Researcher: The target is an RNA polymerase sigma factor of the sigma-70 family, from Oscillospiraceae.

Target sequence: MEPITKERLHKYIFIRREVENHLERLTRMKNQALIPARRDGDGSKHTTGSSDRMADAIIKRLIYEDETADKIEANLDEMDCIRGAIDSLDDPMEREVLRLRYIDGSGYRHMPWKDVAVRLYGDDDEAQLRAVLRIHGRALQHIREVKA

Starting minibinder: SPIRQALRPFILKLLLAYLPQRNGEMSAEEVRRLKEELREKARRAGVSEADIESSARKVAGVFQDR

Modeller: The structures and effects described here all come from computational prediction, with no measurements of binding behind them.

Researcher: What do P9E and L16F do to the starting binder?

Modeller: Predicted affinity increases, so this mutant becomes the parent. On the binder's first helix, Leu16 touches target Leu23, while the larger Phe16 also reaches Leu26, plausibly covering more hydrophobic surface. Binder position 9 has no lasting contact as Pro or Glu, though removing proline could help the helix. Their contributions can't be separated.

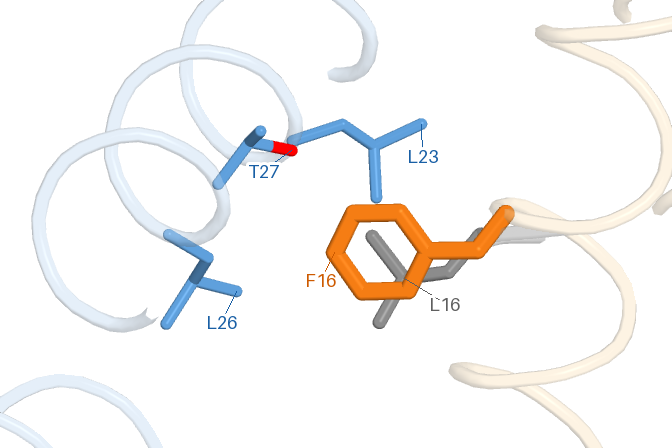
L16F beside target Leu23, Leu26 and Thr27, with the old side chain gray, the new one orange and the target's residues blue. Here and below, any dashes link polar atoms that lie close in one sampled model; only those that persist from model to model count as bonds in the text.

Researcher: And adding L12M and G61A?

Modeller: The modelled interaction gets stronger, and both carry forward. Binder Leu12 lies against target Glu65, whereas Met12 meets Ala69 and Ile72, likely better company for a nonpolar side chain. On the binder's third helix, Gly61 only grazes the target, but Ala61 rests against its Arg83. Alanine also favors helices, so either mutation could help.

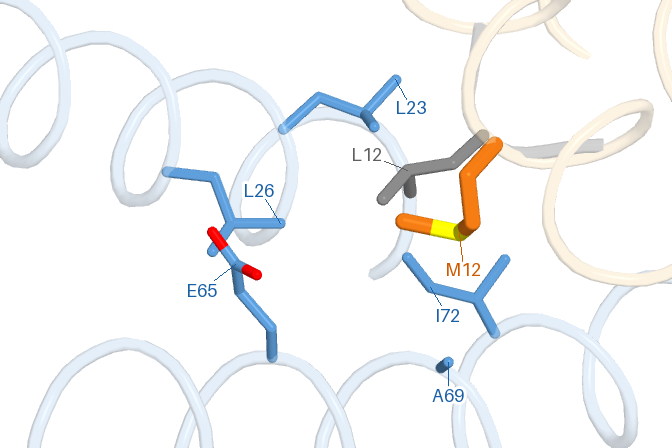
L12M among target Leu23, Leu26, Glu65, Ala69 and Ile72.

Researcher: What about N23D with M26K?

Modeller: The pair is predicted to stabilize the complex and joins the parent. Binder position 23, in the first helix, and position 26, in the following loop, have no persistent target contact before or after. The contacts don't explain this gain.

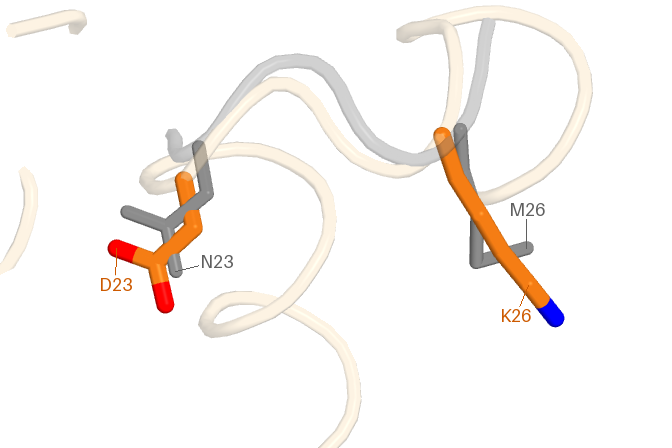
N23D and M26K, with no target residue close enough to draw.

Researcher: How does L15F with A61W compare?

Modeller: Predicted affinity decreases sharply, and the parent stays. Binder Phe15 extends beyond Leu15's partner, target Leu23, to Val19, Ile72 and Leu76, while Trp61 adds target Met79 and Asp80. However, binder Phe16 and Leu19 both lose Leu23. The added bulk may push neighboring side chains out of place.

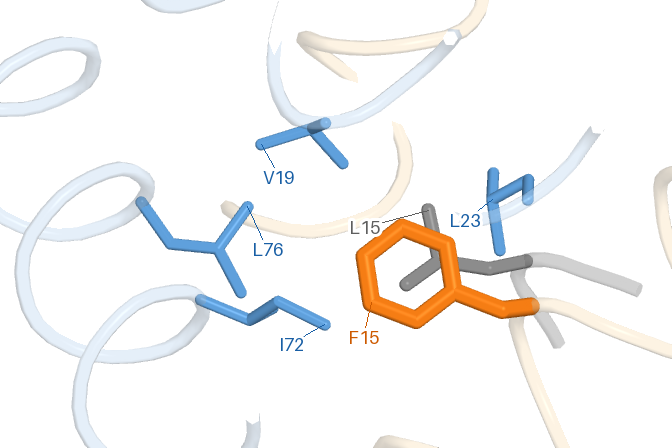
L15F amid target Val19, Leu23, Ile72 and Leu76.

Researcher: Suppose the parent takes R22A and K58P.

Modeller: That is predicted to destabilize the complex severely. Binder Arg22 forms salt bridges with target Glu20 and Glu24, despite lying near Arg17, and alanine gives them up. In the third helix, Pro58 keeps Lys58's contact with target Leu76 and Asp80 but loses its bridge to Asp77. Lost charge pairing and helix strain are both plausible causes.

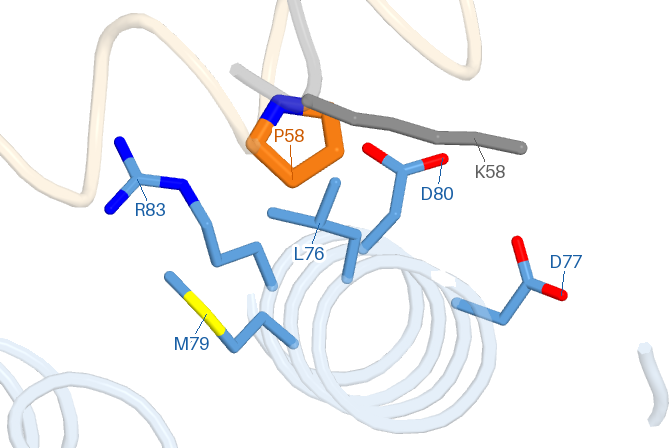
K58P facing target Leu76, Asp77, Met79, Asp80 and Arg83.

Researcher: What happens with M12R and R22P?

Modeller: The modelled interaction gets much weaker. Binder Arg12 trades methionine's hydrophobic contact with target Ile72 for a salt bridge to Glu65. Binder Pro22 touches target Asn31 in place of the glutamates and may distort the first helix. The new bridge evidently doesn't make up for the losses.

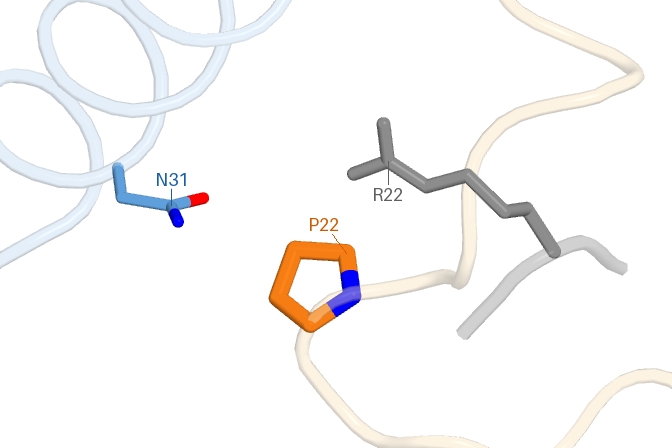
R22P near target Asn31, with the old binder laid onto the new pose.

Researcher: And R4F together with I11L?

Modeller: Predicted affinity is essentially unchanged, so the parent is retained. Neither Arg4 nor Phe4 of the binder holds a consistent contact here. Binder Leu11 keeps isoleucine's contact with target Glu73 and adds Leu76, a conservative swap with no evident net benefit.

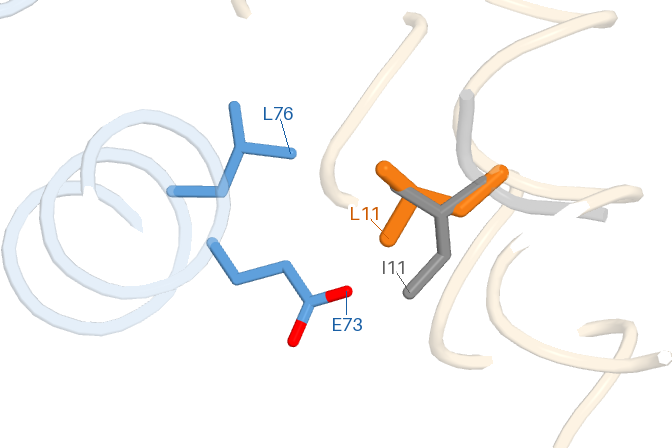
I11L next to target Glu73 and Leu76.

Researcher: What comes of R8E and I11G?

Modeller: They bring a large decrease in predicted affinity. Binder Arg8, on the first helix, lies against target Ala69 and bridges to Asp70 and Glu73. Glu8 puts a negative charge beside those same acids, which should repel it. Binder Gly11 also loses the Glu73 contact and may loosen the helix.

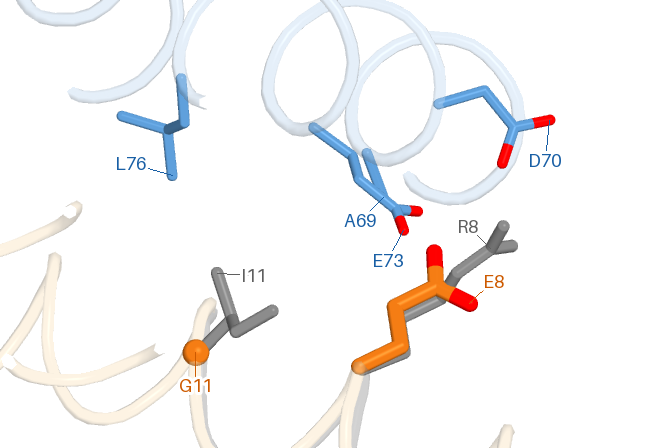
R8E and I11G opposite target Ala69, Asp70, Glu73 and Leu76.

Researcher: How about A61L with R66Y?

Modeller: The modelled interaction holds about level, and neither is kept. Binder Leu61 reaches target Met79 and Asp80 as well as Arg83. At the binder's tail, Arg66 has no regular partner, whereas Tyr66 leans on target Arg83 and hydrogen-bonds to it. There seems to be room here, but the extra contacts bring no clear gain.

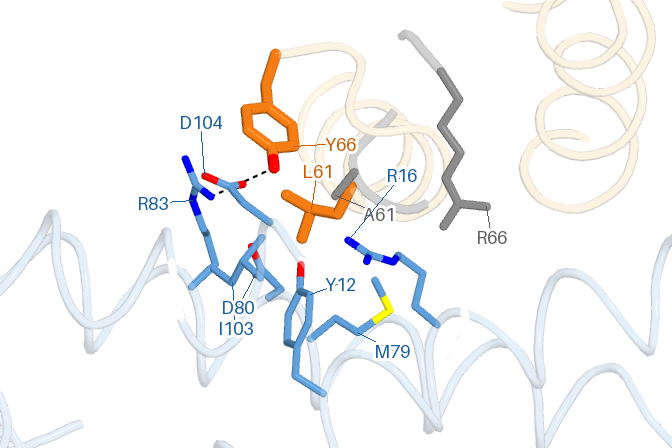
A61L and R66Y around target Met79, Asp80 and Arg83.

Researcher: What do F16P and R39E give?

Modeller: They are predicted to destabilize the complex greatly, and no reliable binding arrangement emerges. Proline removes the binder ring that covers target Leu23 and Leu26, and probably disrupts the first helix. Binder Arg39, in the second helix, has no lasting target contact in the parent, so I suspect the proline more, though the charge reversal could affect folding.

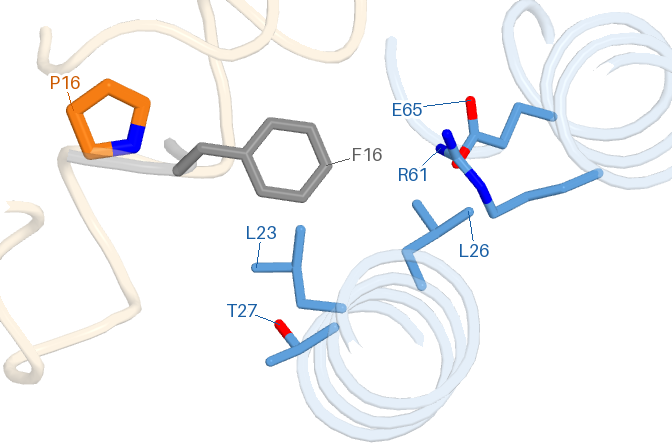
F16P by target Leu23, Leu26 and Thr27.

Researcher: And R8Y paired with F16W?

Modeller: The modelled interaction gets weaker. Binder Tyr8 still touches target Ala69 but cannot form arginine's salt bridges to Asp70 and Glu73. Binder Trp16 keeps target Leu26 and reaches Lys30, yet leaves Leu23. Either loss could account for the decline.

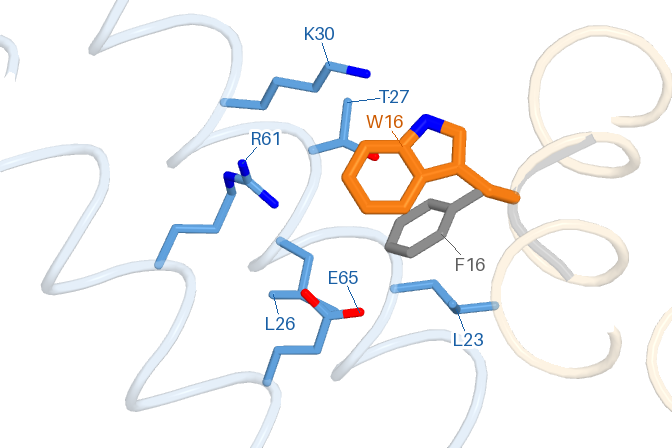
F16W alongside target Leu23, Leu26 and Lys30.

Researcher: What is the effect of M12F and Q64E?

Modeller: There is no appreciable change in predicted affinity, and the parent stands. Binder Phe12 preserves methionine's contact with target Ile72 and also meets Ala69. In the binder's tail, Gln64 merely brushes target Arg16, Ile103 and Asp104, while Glu64 forms a salt bridge with Arg83.

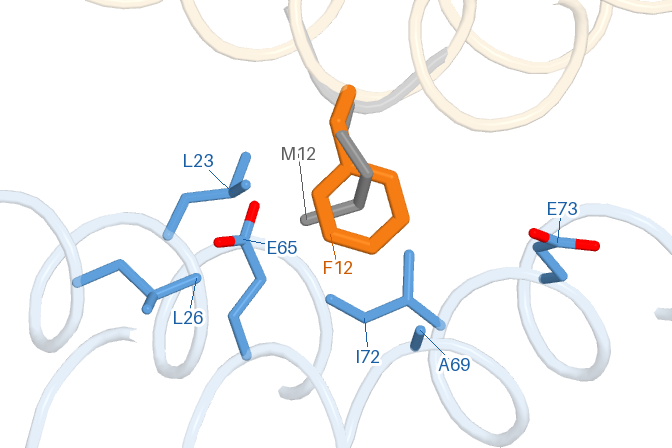
M12F near target Glu65, Ala69, Ile72 and Glu73.

Researcher: How do L15V and R57D fare?

Modeller: Predicted affinity decreases steeply. Binder Val15 still touches target Leu23, though it is shorter than leucine and less suited to a helix. In the third helix, Asp57 gives up Arg57's salt bridge to target Asp80 and hardly engages nearby Arg83. Binder Lys58 also loses target Leu76, suggesting that this helix sits less snugly.

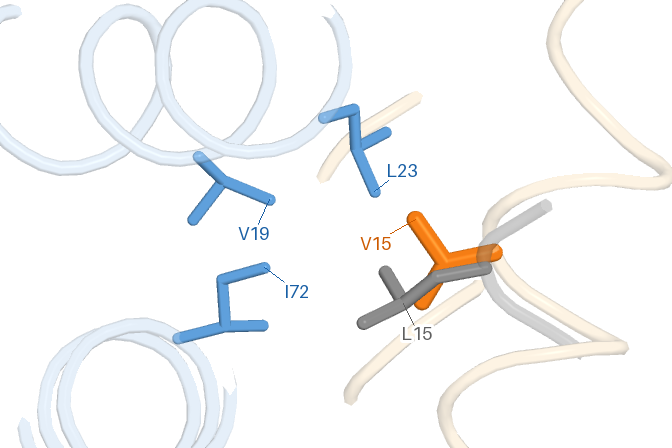
L15V facing target Val19, Leu23 and Ile72.

Researcher: What about L15K and V62A?

Modeller: The modelled interaction gets far weaker, with no dependable placement of the binder. In the parent, Leu15 meets target Leu23, and Val62, on the third helix, meets target Val19 and Glu20. Lysine would bring charge into a hydrophobic patch and alanine would cover less of it, but these are inferences from the parent's structure.

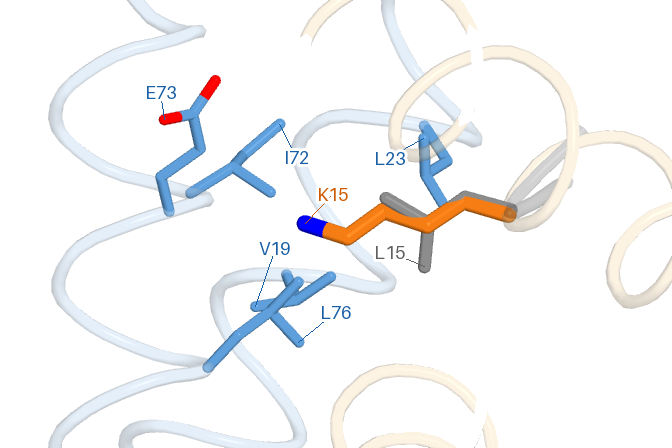
L15K among target Val19, Leu23, Ile72 and Leu76, with the mutant laid onto the earlier design's pose.

Researcher: And M12L with Q64E?

Modeller: This combination is predicted to destabilize the complex. Binder Glu64 again bridges to target Arg83, but Leu12 lies against target Glu65 and misses Ile72. The mutant with M12F and Q64E differs only at position 12 and matches the parent, so phenylalanine is favored over leucine there, probably because it reaches Ile72 as methionine does.

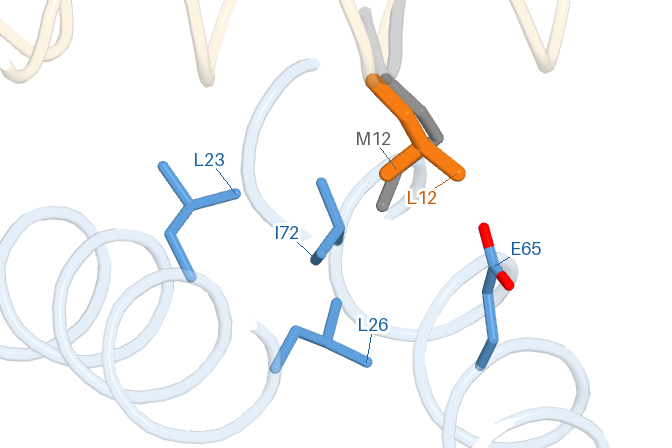
M12L beside target Glu65 and Ile72.

Researcher: What follows from R8Q and L19A?

Modeller: Predicted affinity decreases. Binder Gln8 hydrogen-bonds to target Asp70 and Glu73 but lacks arginine's charge. Further along that helix, Ala19 loses leucine's contact with target Leu23, and binder Arg22 lets go of target Glu20 and Glu24. A bridge gained between binder Arg4 and target Glu73 apparently doesn't compensate.

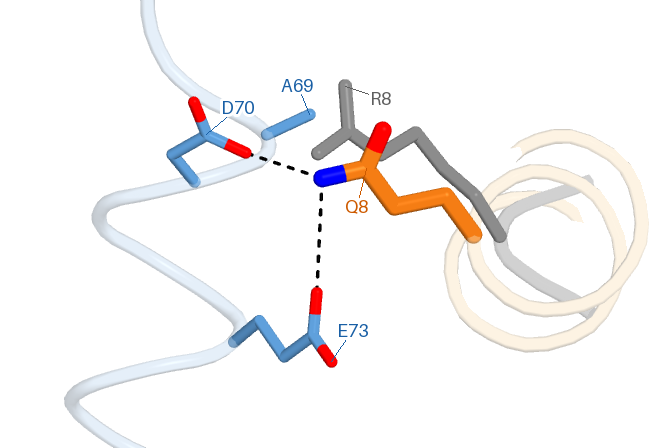
R8Q opposite target Ala69, Asp70 and Glu73.

Researcher: How does the parent respond to K58F and R66Y?

Modeller: Its modelled interaction gets very much weaker, and the binder's position becomes uncertain. Tyr66 is tolerated alongside A61L, so suspicion falls on binder Phe58. It cannot replace lysine's salt bridge to target Asp77, and its ring may fit poorly between Leu76 and Asp80.

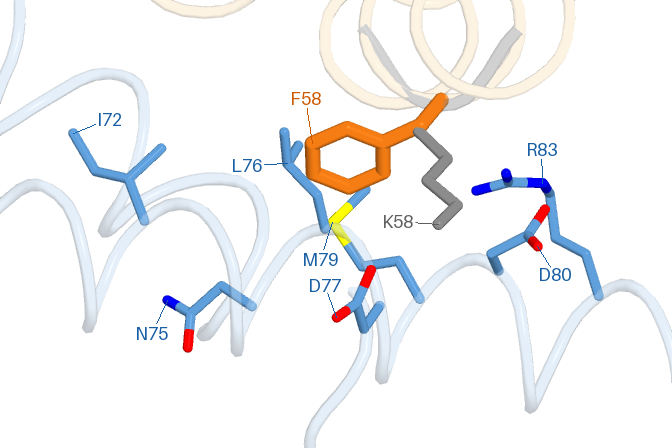
K58F near target Leu76, Asp77 and Asp80, with the mutant laid onto the earlier design's pose.

Researcher: And R22Y with K58R?

Modeller: The complex is predicted to be strongly destabilized. Binder Tyr22 abandons target Glu20 and Glu24 and only skims Asn31. Binder Arg58 keeps lysine's contacts and adds a bridge to target Asp80, but neighboring Arg57 loses its own. Losing Arg22's bridges seems the likelier cause, although neither mutation appears alone.

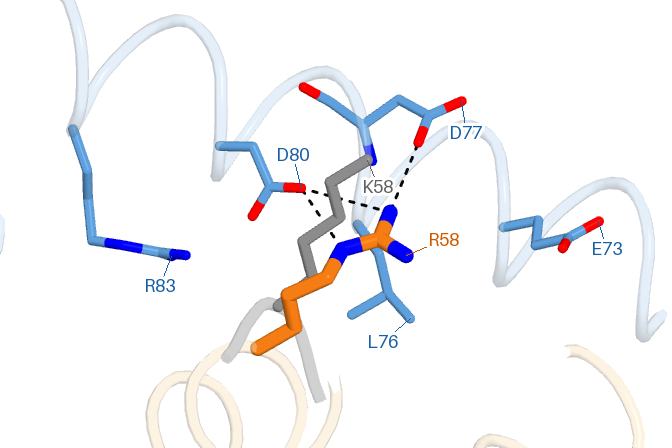
K58R by target Leu76, Asp77 and Asp80.

Researcher: Which design is best overall?

Modeller: The one carrying P9E, L12M, L16F, N23D, M26K and G61A. Its predicted affinity is far above the starting binder's, and its interface is modelled with confidence.

Final sequence: SPIRQALREFIMKLLFAYLPQRDGEKSAEEVRRLKEELREKARRAGVSEADIESSARKVAAVFQDR

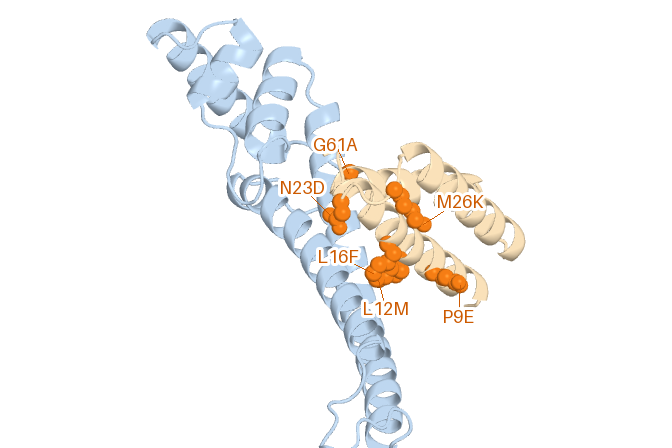
The final complex, with the target pale blue, the binder pale orange and side chains that differ from the start as orange spheres.

Researcher: What does this target want from a binder?

Modeller: The predictions favor a hydrophobic center bordered by positive charges, though paired mutations leave most individual contributions uncertain. Binder Leu15, Phe16 and Leu19 gather around target Leu23, with Phe16 extending to Leu26. Binder position 12 suits methionine or phenylalanine that reaches target Ile72. Binder Val62 covers target Val19, position 11 accepts isoleucine or leucine by target Glu73, and position 61 accepts alanine or leucine by target Arg83.

Around these, the predictions favor binder Arg8 for target Asp70 and Glu73, Arg22 for Glu20 and Glu24, Arg57 for Asp80, and Lys58 for Asp77. They disfavor mutants that remove or reverse those charges, put proline into the contacting helices, or shrink, charge or overfill the center around binder Leu15. Extra contacts at the binder's tail bring no clear predicted advantage.